Changes to a nanobody directed at a SnoaL-like domain-containing protein

The target is a SnoaL-like domain-containing protein from Gammaproteobacteria: MHQLEPAIAQFIQAHNRHDTATLVSFFDPEAVVLAQGQIWVGHAAIWCWQQQQPVNHRLEITAVRRHFGEFYLQTRWHSAANDADDCQYVFALQDGKISRLIVQTKSQTR

The starting binder is a nanobody, numbered sequentially along its chain: EVQLVESGGGVVQPGGSLRLSCVASRIISSSNPMAWYRQTPGNQRDWLATIFSDGFKPYADSVKGRFTVSRDNAKNTVYLQMNSLRPEDTALYYCRDIYYDYWGQGTLVTVSS

Predicted complex (target, then binder):
């Protein structure tokens, strides 16, 4: 079990439960999600982003690294329908809430 | 210590209306999201509505268009206006401070003829 900042731990748990109300509560009002080539700004947009995520997909954290105040989570997500894919979640926090999340999928280095 | 106290529950006929209140004690932040849930016997608590500090107010499909959440920061109070009530709305209603995971004791709403 990796040691996580509370807001990040709540994000992972809420994501895996598809608990959108809890997940969005840990973002700042002006927070930004960058994912799938799109930008989602603020609670309403981030709510919509989370609602688009597949139900029953589960994120597994495989590594955690902190670099200059940002938290880099290597993750593997699992679905009942597809093979698992690796991706990286990069969190920035401010005052205990998520201010920016970048989700980067498999377009990688070796 | 922090307390959330719900009130306004009661018995009402189908098609009627009720307004629930949730008053926070000393430790409330108007910036925290506040939410309403309900619970029937033998079931988990169901999320109904949230009010975010920026004015975003998502609703569960089962209550959208009938229930309205609002907040009066001067009174440290969150409201749930329930219109067009149905027998299936009979439940114990809770408010929650989602960020801190604080819950009230609940207020009972009974919709019956």
């Amino acid at each position: 079990m990796h040691q996580l900042e509370p807001a990040i731990a709540q994000f992972i748990q809420a994501h895996n439960r598809h608990d959108t109300a809890t997940l969005v509560s840990f973002f700042d009002p002006e927070a930004v999600v960058l994912a799938q080539g799109q930008i989602w700004v603020g609670h309403a947009a981030i709510w919509c982003w989370q609602q688009q995520q597949p139900v029953n997909h589960r994120l597994e954290i495989t590594a955690v690294r902190r670099h200059f105040g940002e938290f880099y989570l290597q993750t593997r997500w699992h679905s009942a329908a597809n093979d698992a894919d690796d991706c990286q979640y990069v969190f920035a926090l401010q005052d205990g809430k998520i201010s920016r999340l970048i989700v980067q999928t498999k377009s990688q280095t070796r | 210590e922090v307390q959330l106290v719900e009130s306004g529950g009661g018995v009402v006929q189908p098609g009627g209306s009720l307004r629930l209140s949730c008053v926070a004690s000393r430790i409330i932040s108007s910036s925290n999201p506040m939410a309403w849930y309900r619970q029937t016997p033998g079931n988990q608590r169901d999320w109904l509505a949230t009010i975010f500090s920026d004015g975003f107010k998502p609703y569960a499909d089962s209550v959208k268009g009938r229930f309205t959440v609002s907040r009066d920061n001067a009174k440290n109070t969150v409201y749930l206006q329930m219109n067009s009530l149905r027998p299936e709305d009979t439940a114990l209603y809770y408010c929650r401070d989602i960020y801190y995971d604080y819950w009230g004791q609940g207020t009972l709403v009974t919709v019956s003829s």

All structures and binding effects here are computed, and experiments might show otherwise.

Mutant 1. P33A in the binder's CDR1 and F52Y in CDR2 replace Pro33, which rests on target Ser25, and Phe52, which lies against target Val24, Ser25, His43 and Trp47. The pair is predicted to improve binding, and this mutant becomes the incumbent. Ala33 only grazes Ser25, while Tyr52 keeps the ring's contacts and hydrogen-bonds to the target's Ala21 backbone. That bond may help, but the two changes are not separated.

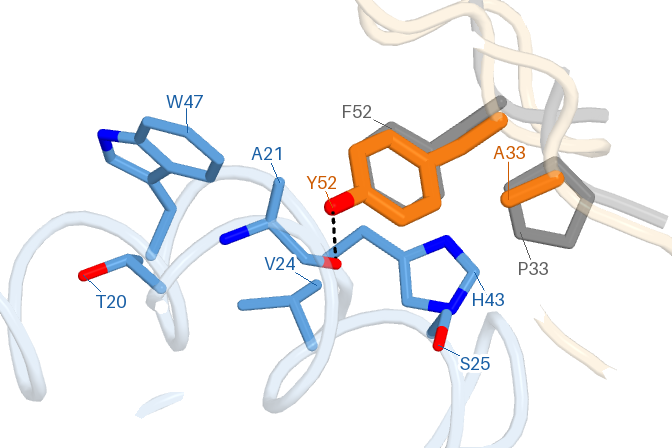
F52Y and P33A near target Ala21, Ser25, His43 and Trp47, with old side chains gray, new ones orange and target residues blue. The close-ups each come from a single predicted structure, whose polar contacts are dashed; the text counts only contacts that most of the models share.

Mutant 2. Y52L and S53N replace Tyr52, with its bond to target Ala21, and Ser53, which skims target Pro29 and His43. Predicted affinity falls far below the incumbent's. No reliable bound arrangement emerges. Losing the broad ring is a plausible cause, though Asn53 may contribute.

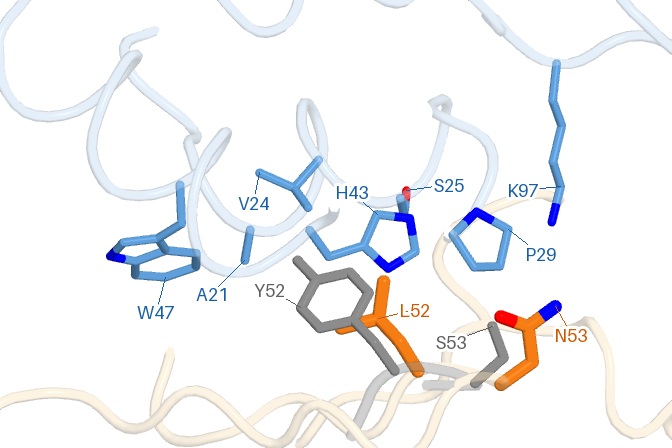
Y52L and S53N near target Val24, Ser25, Pro29, His43 and Trp47.

Mutant 3. Y52V alone removes the ring lying against target Val24, Ser25, His43 and Trp47. Once it is made, the modelled interaction is severely undermined. The binder cannot be placed with confidence, suggesting that valine is too short to span this patch.

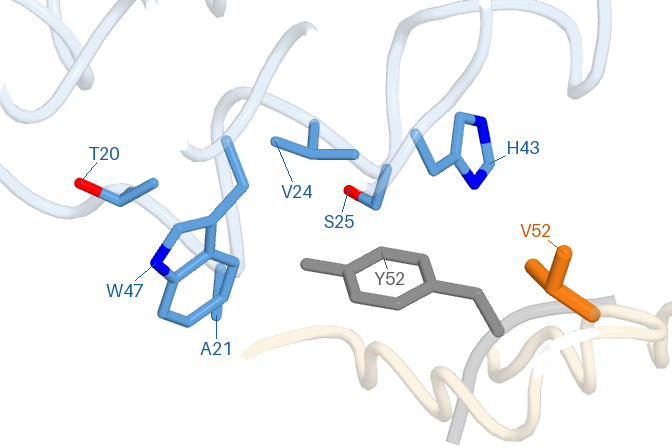
Y52V near target Ala21, Val24, Ser25, His43 and Trp47.

Mutant 4. Y52F removes the hydroxyl from the residue bonded to target Ala21, and K57T replaces a CDR2 lysine with no lasting target contact. Together they are expected to impair binding. Phe52 keeps the packing without the bond, Thr57 stays clear of the target, and binder Tyr99 gains a hydrogen bond to the target's Gly96 backbone. Either change could account for the loss.

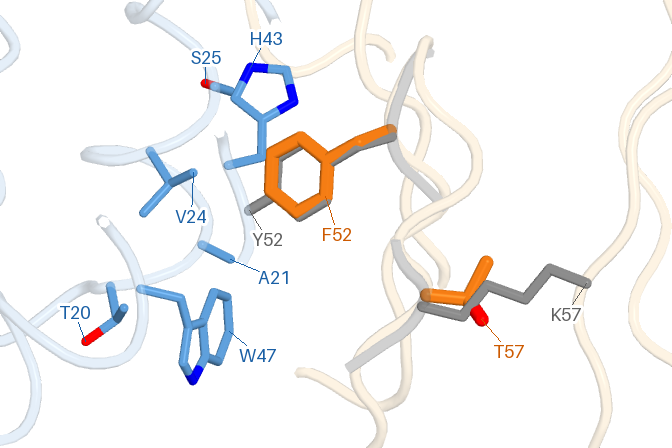
Y52F and K57T, with target Ala21, Val24, Ser25, His43 and Trp47.

Mutant 5. S53I replaces the serine skimming target Pro29 and His43, and Y99F alters a CDR3 tyrosine lying against target Phe26 and Lys97. Predicted affinity improves, making this mutant the incumbent. Ile53 now sits against Pro29, and Phe99 keeps both of the tyrosine's partners. Added nonpolar contact with the proline ring is a reasonable explanation, although neither change is tested alone.

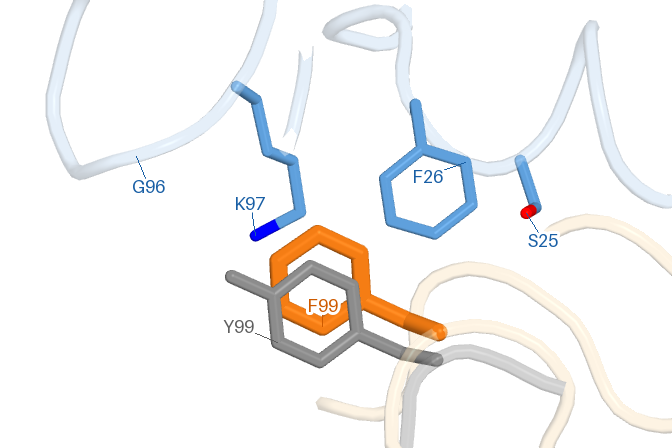
Y99F beside target Ser25, Phe26, Gly96 and Lys97.

Mutant 6. D54V replaces a CDR2 aspartate that touches target Pro29 and His43 and hydrogen-bonds to the histidine. With this change, the modelled interaction is greatly weakened. Val54 touches both residues but cannot form the bond, and apparently offers nothing in its place.

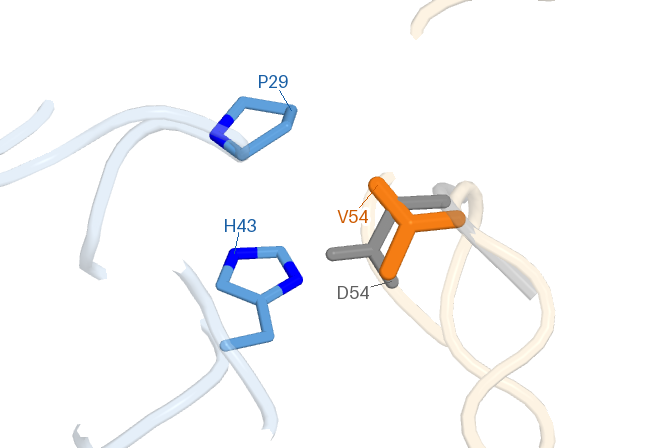
D54V beside target Pro29 and His43.

Mutant 7. D54A removes the carboxylate bonded to target His43, and F56L replaces a CDR2 ring resting on target His43, Ala44 and Trp47. The pair is predicted to impair binding severely. Ala54 hardly reaches Pro29 or His43, whereas Leu56 keeps the ring's partners. The lost bond is a likely cause, as in mutant 6, but a cost from Leu56 cannot be excluded.

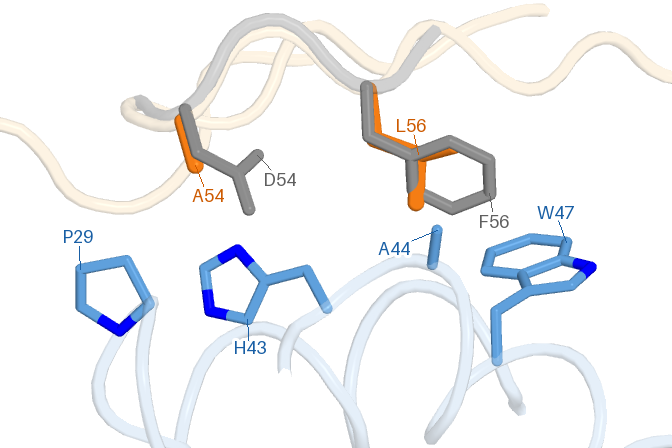
F56L and D54A near target Pro29, His43, Ala44 and Trp47.

Mutant 8. Y52F, now alone, alters the tyrosine bonded to the target's Ala21 backbone. Predicted affinity stays about level, and the incumbent stands. Phe52 loses the bond but still covers target Val24, Ser25, His43 and Trp47, so the ring seems to matter more than the hydroxyl. The loss in mutant 4 may therefore reflect K57T or that mutant's earlier background.

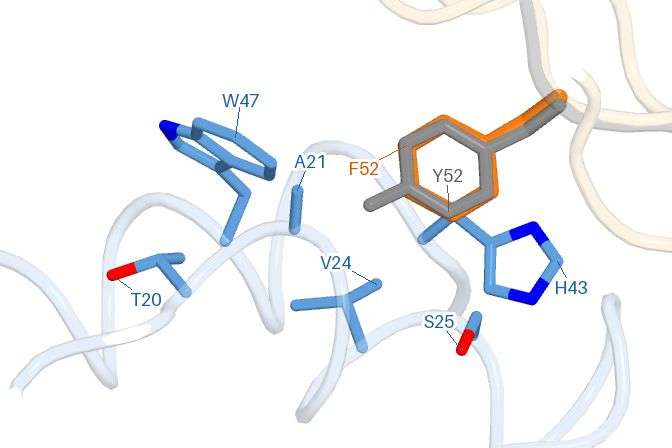
Y52F near target Ala21, Val24, Ser25, His43 and Trp47.

Mutant 9. T50S shortens a CDR2 threonine that grazes target Ala21, and I98V shortens a CDR3 isoleucine lying on target Ala21, Thr22 and Ser25. With both made, the modelled interaction is essentially preserved, and neither is kept. Ser50 still grazes Ala21, while Val98 retains only Thr22 and Ser25. Both positions appear to tolerate losing a carbon.

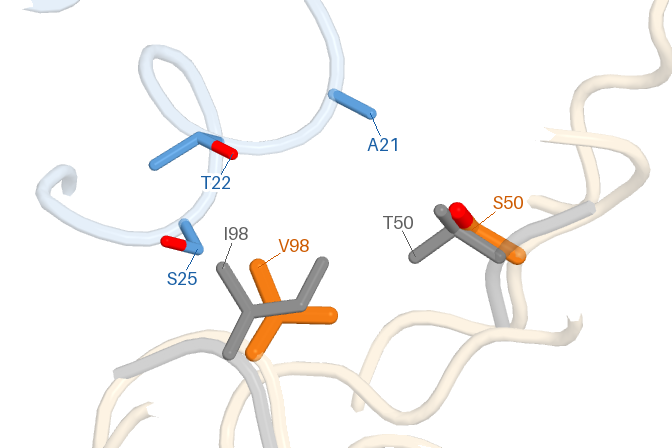
I98V and T50S near target Ala21, Thr22 and Ser25.

Mutant 10. I98L and F99D replace the CDR3 residues covering target Ala21, Thr22 and Ser25, and target Phe26 and Lys97, respectively. Together they are predicted to impair binding. Leu98 touches only Ala21, Asp99 trades its packing for a salt bridge with Lys97, and binder Arg96 approaches the like-charged target Arg17. An exposed salt bridge may be poor compensation for a ring, though the changes are not separated here.

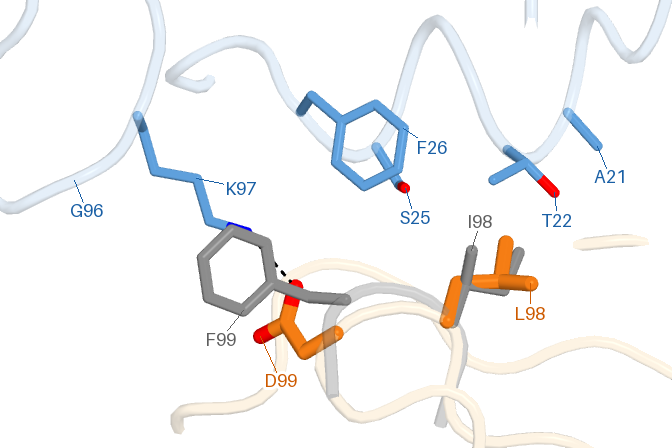
I98L and F99D near target Ala21, Thr22, Ser25, Phe26 and Lys97.

Mutant 11. Y52I replaces the tyrosine spanning target Ala21, Val24, Ser25, His43 and Trp47. Predicted affinity drops sharply relative to the incumbent. No dependable placement results, which suggests that hydrophobicity cannot substitute for a flat aromatic surface here.

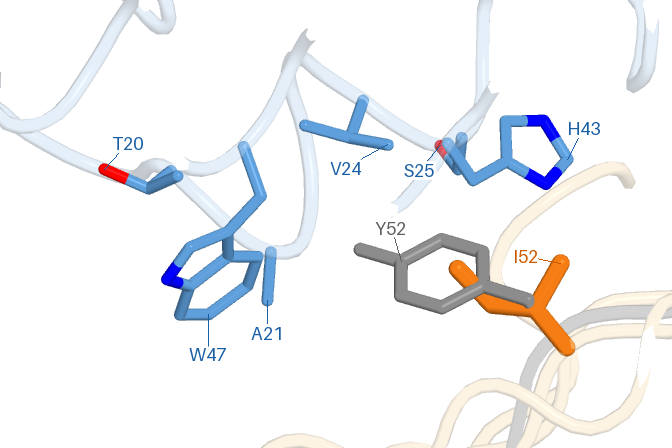
Y52I, laid onto the earlier design's pose, near target Val24, Ser25, His43 and Trp47.

Mutant 12. T50V replaces the threonine grazing target Ala21, and F56Y adds a hydroxyl to the ring on target His43, Ala44 and Trp47. After these changes, the modelled interaction is about the same, and the incumbent remains. Val50 brushes target Ala21 and Trp47, and Tyr56 keeps the ring's partners. The largely unaltered contacts probably explain the tolerance.

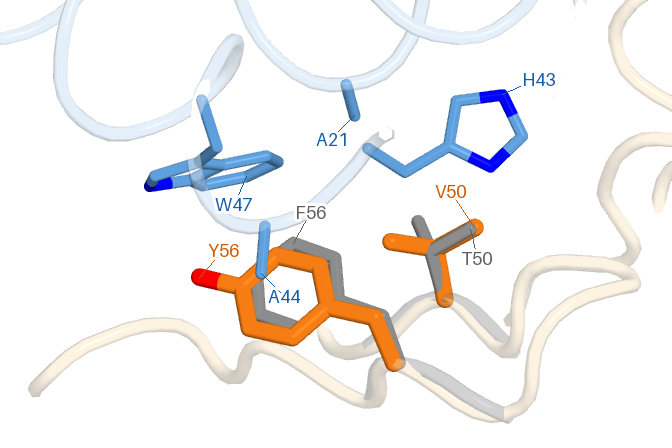
F56Y and T50V near target Ala21, His43, Ala44 and Trp47.

Mutant 13. F56Y alters the ring on target His43, Ala44 and Trp47, and F99H the ring on target Phe26 and Lys97. The pair is expected to impair binding severely. Both new rings keep the same partners, so the contacts do not explain the loss. Because mutant 12 tolerates Tyr56, suspicion falls on the smaller, more polar His99.

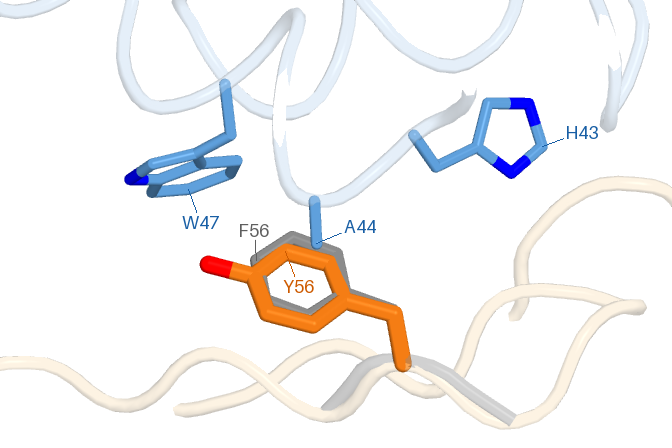
F56Y beside target His43, Ala44 and Trp47.

Mutant 14. D54F replaces the aspartate that touches target Pro29 and bonds to His43, and I98V shortens the isoleucine on target Ala21, Thr22 and Ser25. Affinity is predicted to hold near that of the incumbent, which stays. Phe54 leaves His43 and lies against target Pro29 and Glu30, while Val98 again loses Ala21. The large ring may repay the lost bond with new packing, as valine and alanine at position 54 apparently cannot.

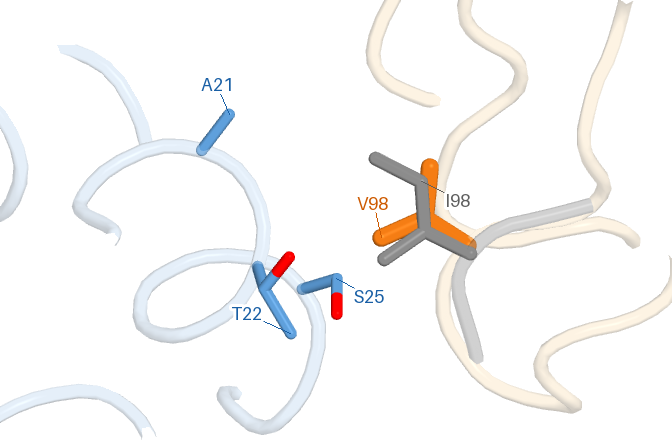
I98V beside target Ala21, Thr22 and Ser25.

Mutant 15. Y52T exchanges the tyrosine bonded to target Ala21 for a short hydroxyl-bearing residue. Once it is made, the modelled interaction is badly undermined. The binder's position becomes uncertain, as with every nonaromatic residue tried here, so a hydroxyl without the ring seems insufficient.

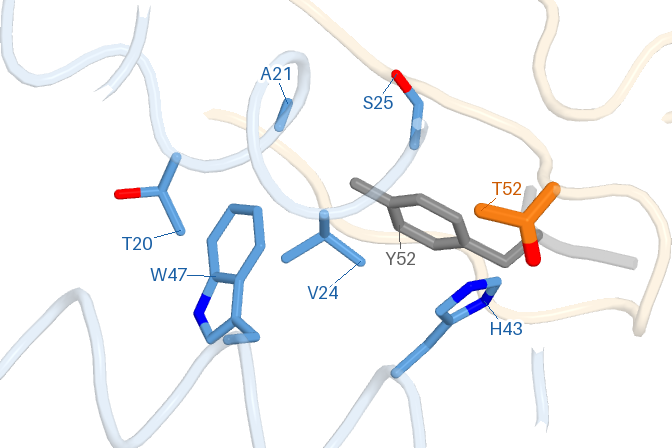
Y52T near target Ala21, Val24, Ser25, His43 and Trp47.

Mutant 16. I28L replaces a CDR1 residue with no persistent target contact, and A33P restores proline where alanine grazes target Ser25. The combination is predicted to impair binding greatly. No credible complex emerges, although the modelled starting complex accommodates Pro33. An altered CDR1 shape is possible, but the contacts identify neither the cause nor the change responsible.

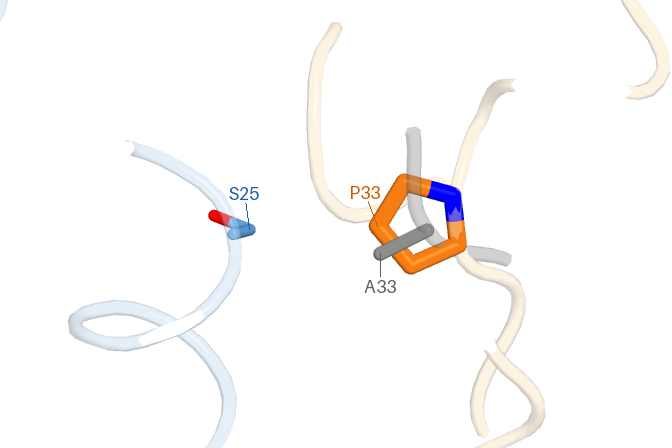
A33P beside target Ser25.

Mutant 17. N32Y replaces a CDR1 asparagine that hydrogen-bonds to the backbone of target Ser25 and Phe27 and touches target Lys97. Predicted affinity is far lower than the incumbent's. Tyr32 lies against target Phe27, Asp28, Pro29 and Lys97 and bonds to Asp28, but both original backbone bonds disappear. The compact amide probably provides an anchor that broader contact cannot replace.

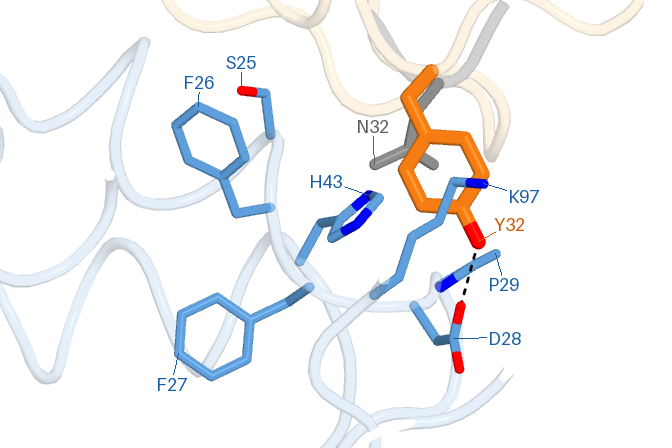
N32Y near target Ser25, Phe27, Asp28, Pro29 and Lys97.

Mutant 18. I98L, now alone, replaces the isoleucine on target Ala21, Thr22 and Ser25. With this change, the modelled interaction is strengthened, and the mutant becomes the incumbent. Leu98 touches Ala21 and Ser25 but leaves Thr22, and binder Arg96 again nears target Arg17. These contacts do not explain the gain, though leucine's shape may fit better. The result points to F99D as the liability in mutant 10.

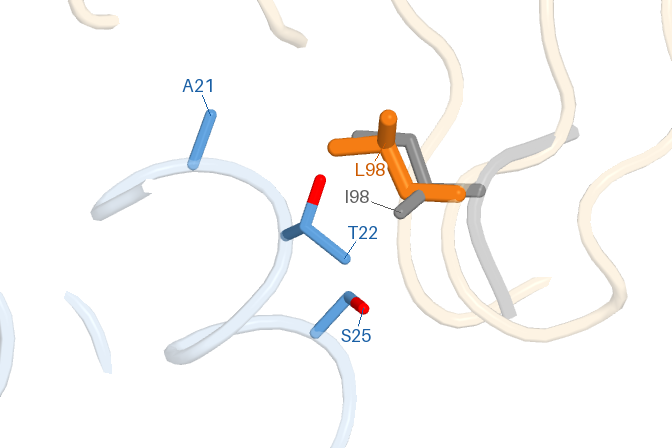
I98L beside target Ala21, Thr22 and Ser25.

The best design overall is mutant 18, which carries P33A, F52Y, S53I, I98L and Y99F: EVQLVESGGGVVQPGGSLRLSCVASRIISSSNAMAWYRQTPGNQRDWLATIYIDGFKPYADSVKGRFTVSRDNAKNTVYLQMNSLRPEDTALYYCRDLFYDYWGQGTLVTVSS

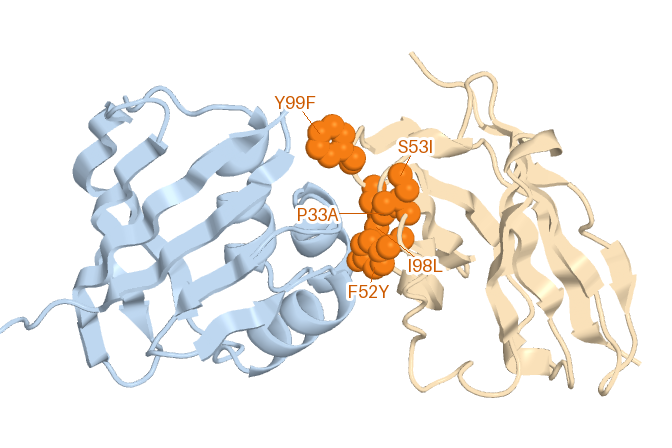
The final complex, with the target pale blue, the binder pale orange and side chains that differ from the start as orange spheres.

This design is predicted to bind far better than the start, with a confidently modelled interface. Above all, the predictions favor an aromatic ring at binder position 52, tyrosine or phenylalanine, over target Val24, Ser25, His43 and Trp47. They also favor Asn32 bonded to the backbone of target Ser25 and Phe27, and Asp54 bonded to target His43, with phenylalanine a possible alternative at 54.

Around these anchors, the predictions favor mostly nonpolar packing: Leu98 on target Ala21 and Ser25, Phe99 on target Phe26 and Lys97, and phenylalanine or tyrosine at 56 on target His43, Ala44 and Trp47. Ile53 on target Pro29 and Ala33 on target Ser25 belong to favored pairs of changes. Binder Trp47 and Pro58, both against target Trp47, and Arg96, bonded to target Thr22, complete the interface but are not varied. Position 50 appears to accept several small residues.

The predictions disfavor nonaromatic residues at 52, tyrosine at 32 and valine at 54, and, on evidence from paired changes, alanine at 54 and aspartate or histidine at 99. A new salt bridge or hydrogen bond is not expected to help if it costs the ring packing or backbone bonds that hold the binder to this target.